Engineer: The target is the PPIase domain of bovine FKBP2: GDVLHMHYTGKLEDGTEFDSSLPQNQPFVFSLGTGQVIKGWDQGLLGMCEGEKRKLVIPSELGYGERGAPPKIPGGATLVFEVELLKIE

The starting antibody Fv is: VH: EVQLVQSGAEVKKPGSSVKVSCKASGYILRDYLTSWVRQAPGQGLEWMGVIDLLLDILNYAQKFQGRVTITADESTSTAYMELSSLRSEDTAVYYCARHSEDDTEVLAYWGQGTLVTVSS VL: NFMLTQPHSVSESPGKTVTISCTRSSGSIKSISFQWYQQRPGSAPTTVIYENSKRPSGVPDRFSGSIDSSSNSASLTISGLKTEDEADYYCQSTDILTRAVVFGGGTKLTVL

Co-folded model of the target and the binder:
């Protein structure tokens, strides 16, 4: 339920980047544990402290599943995120 | 054939709620994202929220947070959008839209729209 | 988590070319995808460009889309303008993490 301000870079397993908050240096803001993001984020970001950096390796069942989010994320994809928690509200 | 059929026009008083339905045919509702978009007279398109039943993702535009509820009933293949605490500025045409299979960022199929008029 | 900015209106004569811009305030420049919709009065929008530059079946090749990575922006270009092209045009992009859809403010194209 907490509102998190994050920087992140998301990549496919082969290193292909599909999204990042770092260009334009604008934090991504969302409510944790509420289904606003994929399950791998809602689970993997629990217990983060402000200033903490974390690497998440998200299997497809906690990401975008067999459907994926084409064209950027194919079905069955494992996702690798590098995240930094900037602020908790 | 993919088709989205919405409930009919409604006239509501300020302070009340409206629930618009969107009956999907030609596809399985759970397999695709459904967004709700509104357009006030003479104004632009305004995204309200999205539901992804497969991934359990539900998001609302910040402007509507706390007033909008998007749900779906898979047994009837129907999505719903409920907007509460209505004001005159909520007068608009409300659309449901299904996202594309091949590019999930595209709103490929649109319902016919539901006019909701809020007046005293 | 971002905004899309479009000019409010553009106008141009039949047979000429018009370009409508759309600037995204944030996000990865390499992964940004823009869609364009045409809307005539009384109708739901229809897709004219997706994945920055692709046309759905039935959209004439005089409609084209492009992006400029350095300015984080997209352009819809309509050449050989016809009076039937007079409509409102919206750019759109999506936040992949939240699936949030963002529309630009819309551009009214007048063909005079």
């Amino acid at each position: 339920g907490d509102v998190l301000h994050m920087h992140y870079t998301g990549k496919l397993e082969d290193g292909t980047e599909f999204d990042s908050s770092l260009p334009q240096n604008q934090p991504f803001v969302f409510s944790l544990g509420t289904g606003q993001v994929i399950k791998g984020w809602d689970q993997g970001l629990l217990g983060m402290c402000e200033g903490e950096k974390r690497k998440l390796v998200i299997p497809s069942e906690l990401g975008y599943g067999e459907r994926g989010a084409p064209p950027k994320i194919p079905g069955g994809a494992t996702l690798v995120f590098e995240v930094e928690l900037l602020k908790i509200e | 054939e993919v088709q989205l059929v919405q409930s009919g026009a409604e006239v509501k008083k300020p302070g009340s709620s409206v629930k618009v339905s969107c009956k999907a045919s030609g596809y399985i509702l759970r397999d695709y994202l459904t967004s709700w978009v509104r357009q006030a007279p003479g104004q632009g398109l305004e995204w309200m929220g999205v539901i992804d039943l497969l991934l359990d993702i539900l998001n609302y535009a910040q402007k509507f947070q706390g007033r909008v509820t998007i749900t779906a009933d898979e047994s009837t293949s129907t999505a719903y959008m409920e907007l509460s605490s209505l004001r005159s500025e909520d007068t608009a045409v409300y659309y449901c839209a299904r996202h594309s299979e091949d590019d999930t960022e595209v709103l490929a199929y649109w319902g016919q729209g539901t006019l909701v008029t809020v007046s005293s | 988590n971002f905004m899309l900015t479009q000019p409010h209106s553009v106008s141009e004569s039949p047979g000429k070319t018009v370009t409508i811009s759309c600037t995204r305030s944030s996000g990865s420049i390499k992964s940004i995808s823009f869609q364009w919709y045409q809307q005539r009065p009384g109708s739901a929008p229809t897709t004219v460009i997706y994945e920055n530059s692709k046309r759905p079946s039935g959209v004439p090749d005089r409609f084209s889309g492009s992006i400029d990575s350095s300015s984080n922006s997209a352009s819809l270009t309509i050449s050989g303008l016809k009076t039937e092209d007079e409509a409102d045009y919206y750019c759109q992009s999506t936040d992949i993490l939240t699936r949030a859809v963002v529309f630009g403010g819309g551009t009214k194209l007048t063909v005079l």

What does the site look like?

Analyst: VL Leu97 sits in an aromatic pocket of target Tyr8, Phe28, Trp41 and Phe81. VL also meets target Phe18 to Ser20, while VH covers Gly35 to Lys39 and the Arg67 to Lys72 loop. Numbering is sequential along each chain, and residues without VH or VL are the target's. All structures and outcomes here are predictions, not measurements.

Engineer: Would I regret ordering VH isoleucine 57 to lysine, VH leucine 58 to isoleucine and VL arginine 99 to leucine?

Analyst: Not really; predicted binding is about unchanged. VH Lys57 keeps Val37 but loses Ile38, and VL Leu99 gives up Tyr64 while removing a positive charge near Arg67, which may compensate. The start remains the parent, our best design so far.

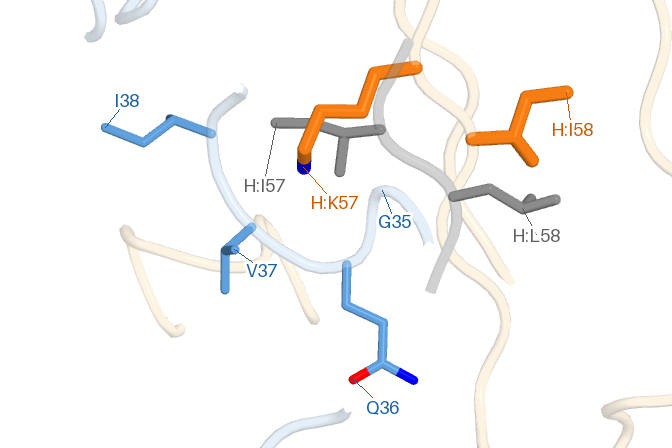
VH isoleucine 57 to lysine and leucine 58 to isoleucine, old side chains gray and new orange, with target Gly35 to Ile38 blue. Here and below, any dashes link polar atoms that lie close in one sampled model; the discussion ignores those that don't recur across predictions.

Engineer: Do VH leucine 58 to isoleucine, VH aspartate 102 to alanine and VL arginine 99 to glutamine strengthen the hold?

Analyst: No, modelled binding stays roughly where it was. VH Ile58 keeps the Gly35 hydrogen bond, which uses only backbone atoms. VH Ala102 stays peripheral, and VL Gln99 sheds both charge and Tyr64 packing.

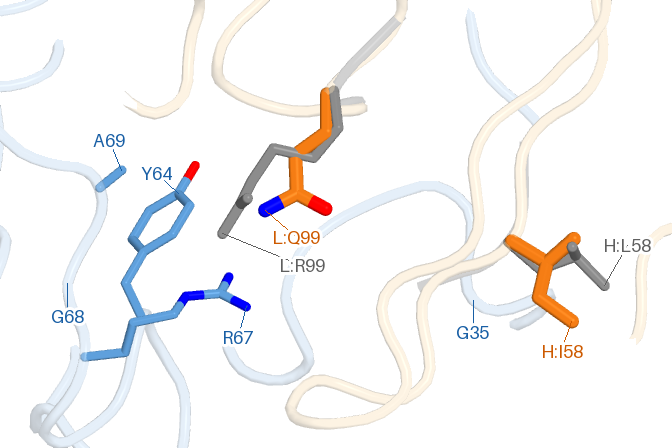
VL arginine 99 to glutamine and VH leucine 58 to isoleucine, with Gly35, Tyr64 and Arg67.

Engineer: Assess VH asparagine 59 to histidine, VL serine 31 to tryptophan and VL aspartate 95 to leucine.

Analyst: They probably lose predicted affinity. VL Trp31 spreads across Glu17 to Ser20, but VH His59 loses the hydrogen bond to the Gln36 backbone. Extra bulk may not repay that loss.

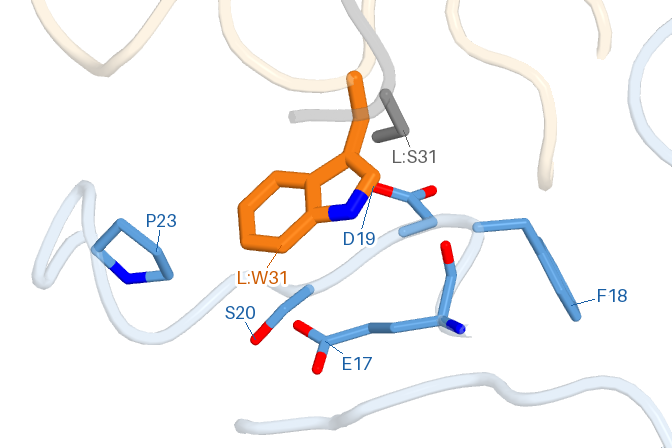
VL serine 31 to tryptophan, with Glu17 to Ser20 and Pro23.

Engineer: Do VH aspartate 56 to glutamate and VH aspartate 102 to glutamate make a better or worse binder?

Analyst: Neither; it is predicted to stay comparable. The longer VH Glu56 preserves the Lys39 salt bridge, and VH Glu102 still only grazes Pro70 and Pro71.

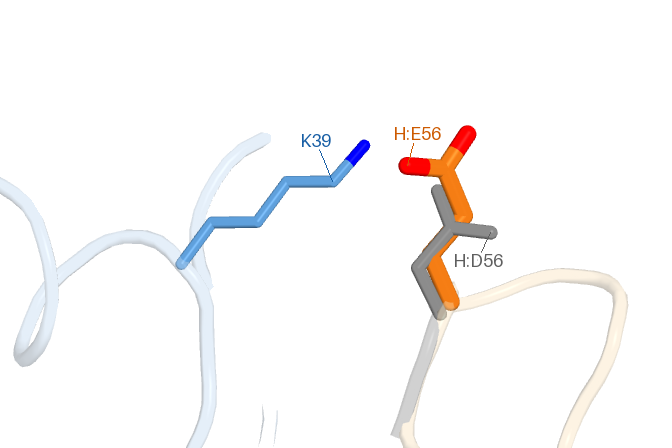
VH aspartate 56 to glutamate, with Lys39.

Engineer: Do VL serine 28 to asparagine and VL alanine 100 to isoleucine enhance affinity over the parent?

Analyst: No, computed affinity is comparable. VL Asn28 loses serine's backbone bond to Ser20, apparently at little cost, and VL Ile100 makes no lasting contact.

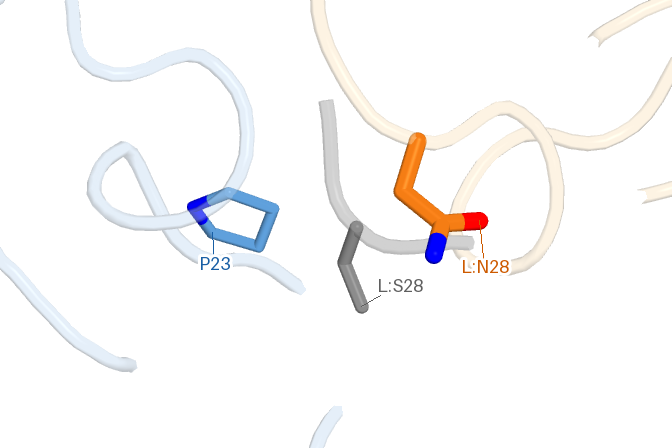
VL serine 28 to asparagine near Pro23, with the old binder overlaid on the new pose.

Engineer: Would I regret VL serine 33 to glutamate and VL leucine 97 to tyrosine?

Analyst: Yes; predicted binding gets worse. VL Tyr97 keeps the pocket contacts and adds a hydrogen bond to Asp19, while VL Glu33 only brushes Lys72. The contacts don't readily explain the drop.

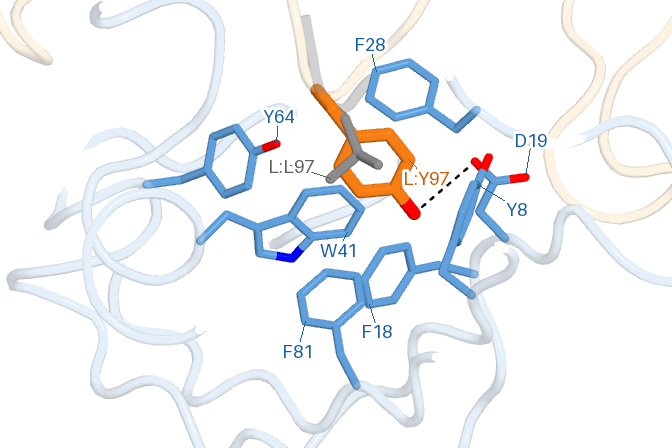
VL leucine 97 to tyrosine, with Tyr8, Asp19, Phe28 and Trp41.

Engineer: Do VH leucine 58 to serine, VL serine 26 to asparagine and VL leucine 97 to arginine tighten the grip?

Analyst: No, modelled binding gets weaker. VL Arg97 loses Trp41 and Phe81, and its charge plausibly suits this greasy pocket poorly. VH Ser58 also drops the Gly35 bond, so the blame may be shared.

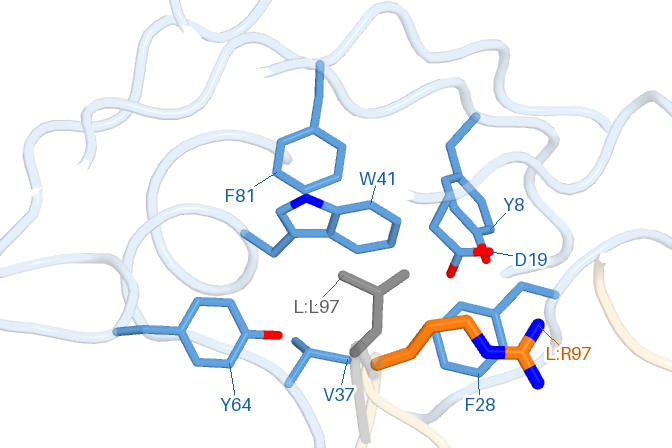
VL leucine 97 to arginine, with Tyr8, Phe28, Trp41 and Phe81.

Engineer: Is affinity likely to rise or fall with VH glutamate 101 to isoleucine and VL leucine 97 to tryptophan?

Analyst: It is predicted to fall sharply. VL Trp97 trades Tyr8 for Val37 and Ile38, perhaps too bulky to sit as leucine does. VH Ile101 gains contact with Arg67 but removes an acid, which could also matter.

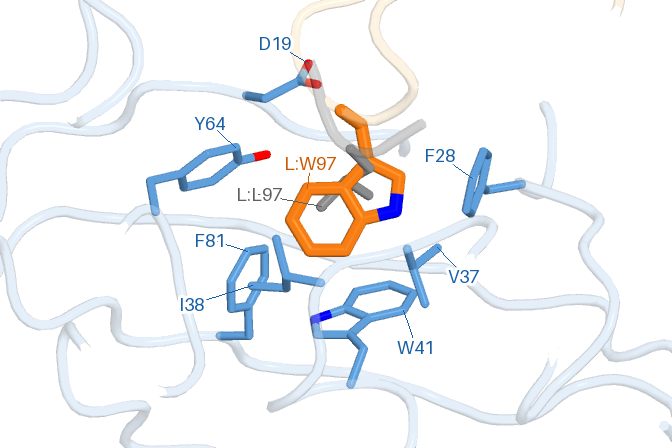
VL leucine 97 to tryptophan, with Val37, Ile38, Trp41 and Phe81.

Engineer: Better or worse with VH aspartate 102 to glutamate, VL serine 28 to asparagine and VL serine 31 to threonine?

Analyst: A better binder by prediction, and the new parent. VL Asn28 leaves Ser20 to hydrogen-bond with Glu17 and rest against Pro23. VL Thr31 adds Glu17 packing while still touching Phe18. Only that swap is new to this step, but the combination may be what counts.

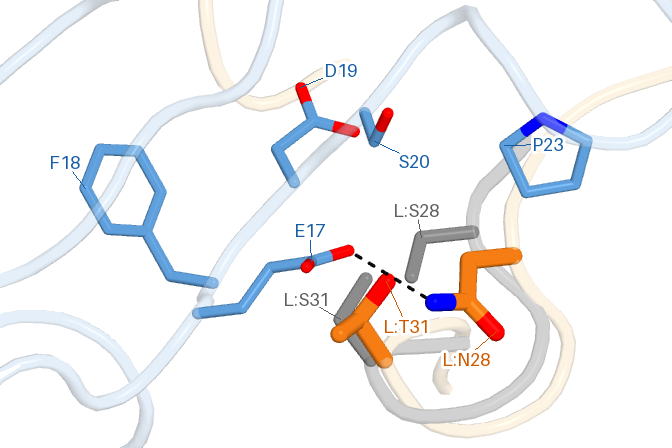
VL serine 31 to threonine and serine 28 to asparagine, with Glu17, Phe18 and Pro23.

Engineer: Do VH leucine 33 to isoleucine and VL isoleucine 96 to valine enhance affinity over this parent?

Analyst: No, computed affinity is slightly diminished. The shorter VL Val96 loses Phe18, Ala69, Lys72 and Ile73, which probably outweighs VH Ile33 settling against Arg67.

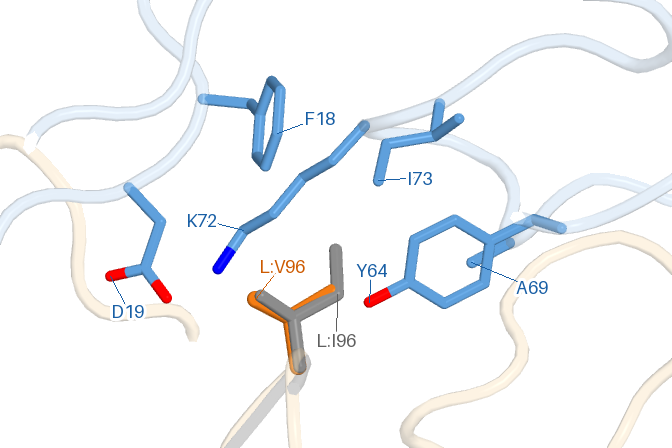
VL isoleucine 96 to valine, with Phe18, Ala69, Lys72 and Ile73.

Engineer: Would I regret VH aspartate 56 to glutamate, VL isoleucine 29 to serine and VL arginine 99 to histidine?

Analyst: No, predicted binding improves, and all three carry forward. VH Glu56 restores a Lys39 salt bridge the parent has lost. VL His99 gives up Tyr64 packing but likely eases repulsion from Arg67, and VL Ser29 makes no stable contact. No swap can be credited alone.

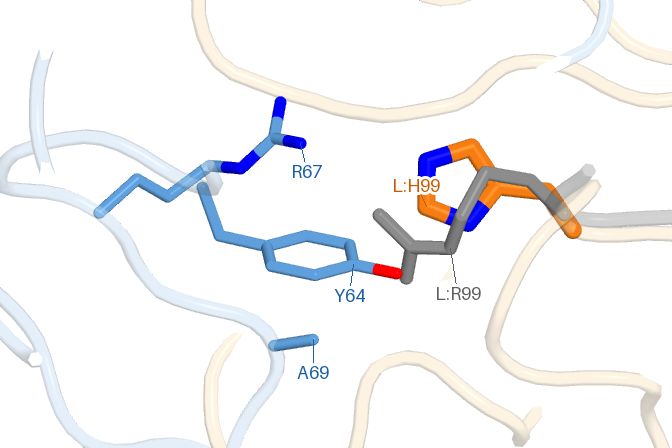
VL arginine 99 to histidine, with Tyr64, Arg67 and Ala69.

Engineer: Do VH leucine 54 to glutamate, VH aspartate 103 to methionine and VL serine 33 to glutamate strengthen binding?

Analyst: No, it is predicted to weaken. VH Glu54 loses leucine's packing against Arg67 without forming a salt bridge, and VH Met103 loosens from Pro71. VL Glu33 reaches Lys72, apparently without making up the difference.

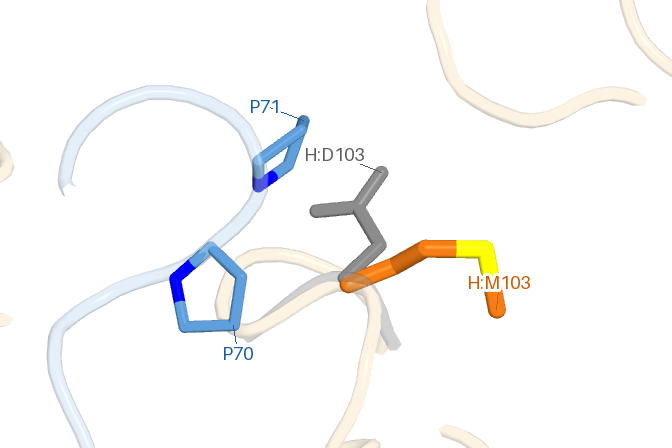
VH aspartate 103 to methionine, with Pro70 and Pro71.

Engineer: Assess VH arginine 30 to glutamine, VH threonine 104 to leucine and VL glutamate 51 to methionine.

Analyst: They are expected to lose affinity. Lacking threonine's hydroxyl, VH Leu104 loses the side-chain bond to the Pro70 backbone, a plausible cause. VH Gln30 loses only a glancing contact, and VL Met51 keeps Pro71.

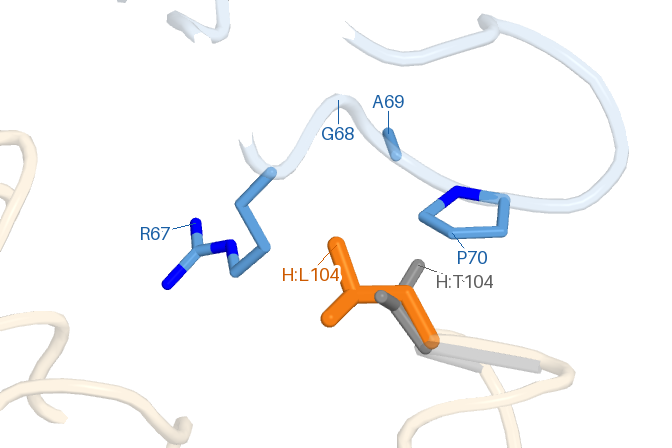
VH threonine 104 to leucine, with Arg67 to Pro70.

Engineer: Better or worse with VH isoleucine 57 to lysine, VH glutamate 102 to serine and VH threonine 104 to proline?

Analyst: A far worse binder, as modelled. VH Pro104 has neither an amide hydrogen nor a hydroxyl, and hydrogen bonding to Pro70 disappears. VH Lys57 loses Ile38, and the nearby Lys39 and Gly35 bonds go too. That lysine is tolerated in the first step, so suspicion leans toward proline.

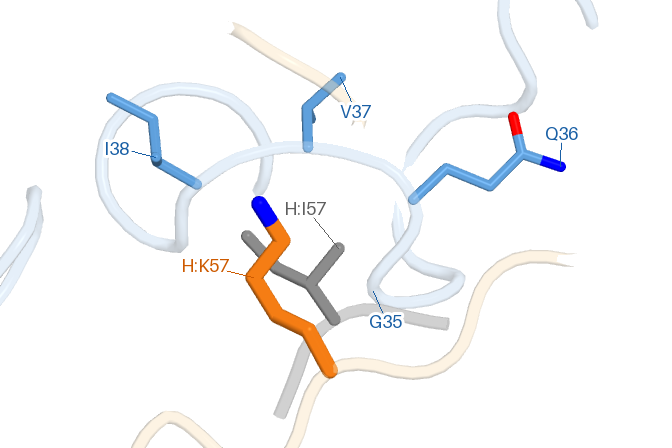
VH isoleucine 57 to lysine, with Gly35 to Ile38.

Engineer: Do VL lysine 30 to serine and VL alanine 100 to isoleucine enhance affinity over the parent?

Analyst: Yes, predicted affinity is enhanced, and both are kept. Where lysine has no lasting contact, VL Ser30 hydrogen-bonds to Asp19 and Ser20 and nestles against Pro23. A smaller residue may let the loop lie closer, though VL Ile100, still off the target, could help indirectly.

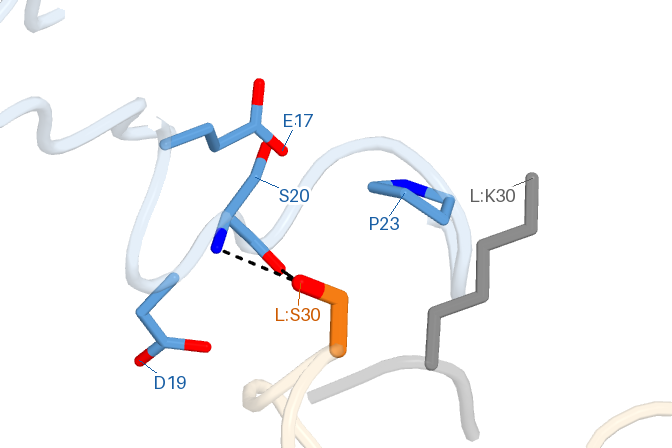
VL lysine 30 to serine near Asp19, Ser20 and Pro23, with the old binder overlaid on the new pose.

Engineer: Which design comes out best?

Analyst: This one, predicted to bind far better than the start: VH: EVQLVQSGAEVKKPGSSVKVSCKASGYILRDYLTSWVRQAPGQGLEWMGVIDLLLEILNYAQKFQGRVTITADESTSTAYMELSSLRSEDTAVYYCARHSEEDTEVLAYWGQGTLVTVSS VL: NFMLTQPHSVSESPGKTVTISCTRSSGNSSTISFQWYQQRPGSAPTTVIYENSKRPSGVPDRFSGSIDSSSNSASLTISGLKTEDEADYYCQSTDILTHIVVFGGGTKLTVL

It carries VH Glu56 and Glu102, plus VL Asn28, Ser29, Ser30, Thr31, His99 and Ile100.

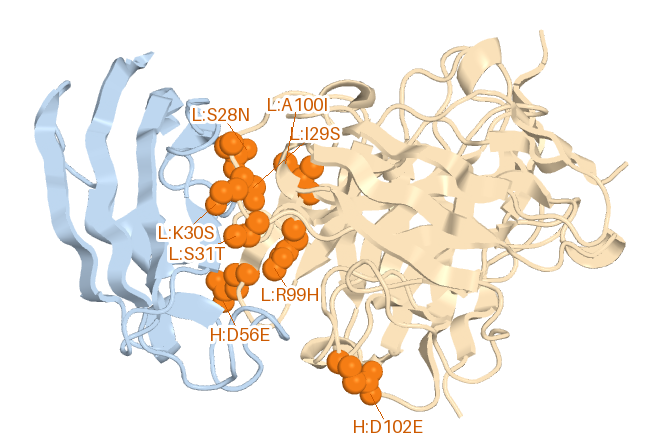
The final complex, target pale blue and binder pale orange, with changed side chains as orange spheres.

Engineer: What does this target want from a binder?

Analyst: The predictions favor medium aliphatic side chains at the center: VL Leu97 in the aromatic pocket and VL Ile96 against Ala69 and Ile73. Alongside, they favor small polar residues at VL 28 to 31, hydrogen-bonding to Tyr8 and Phe18 through Ser20.

Around the rim, the favored design pairs acids with target bases: VH Asp52 with Arg67, VH Glu56 with Lys39 and VH Glu105 with Lys72. It keeps VH Leu54 against Arg67, and VH Asn59 and VH Thr104 bonded to the target backbone.

The predictions disfavor aromatic or charged residues at VL 97, shortening VL 96, glutamate at VL 33 and losing the hydroxyl at VH 104. Since the swaps come in groups, each preference is an inference.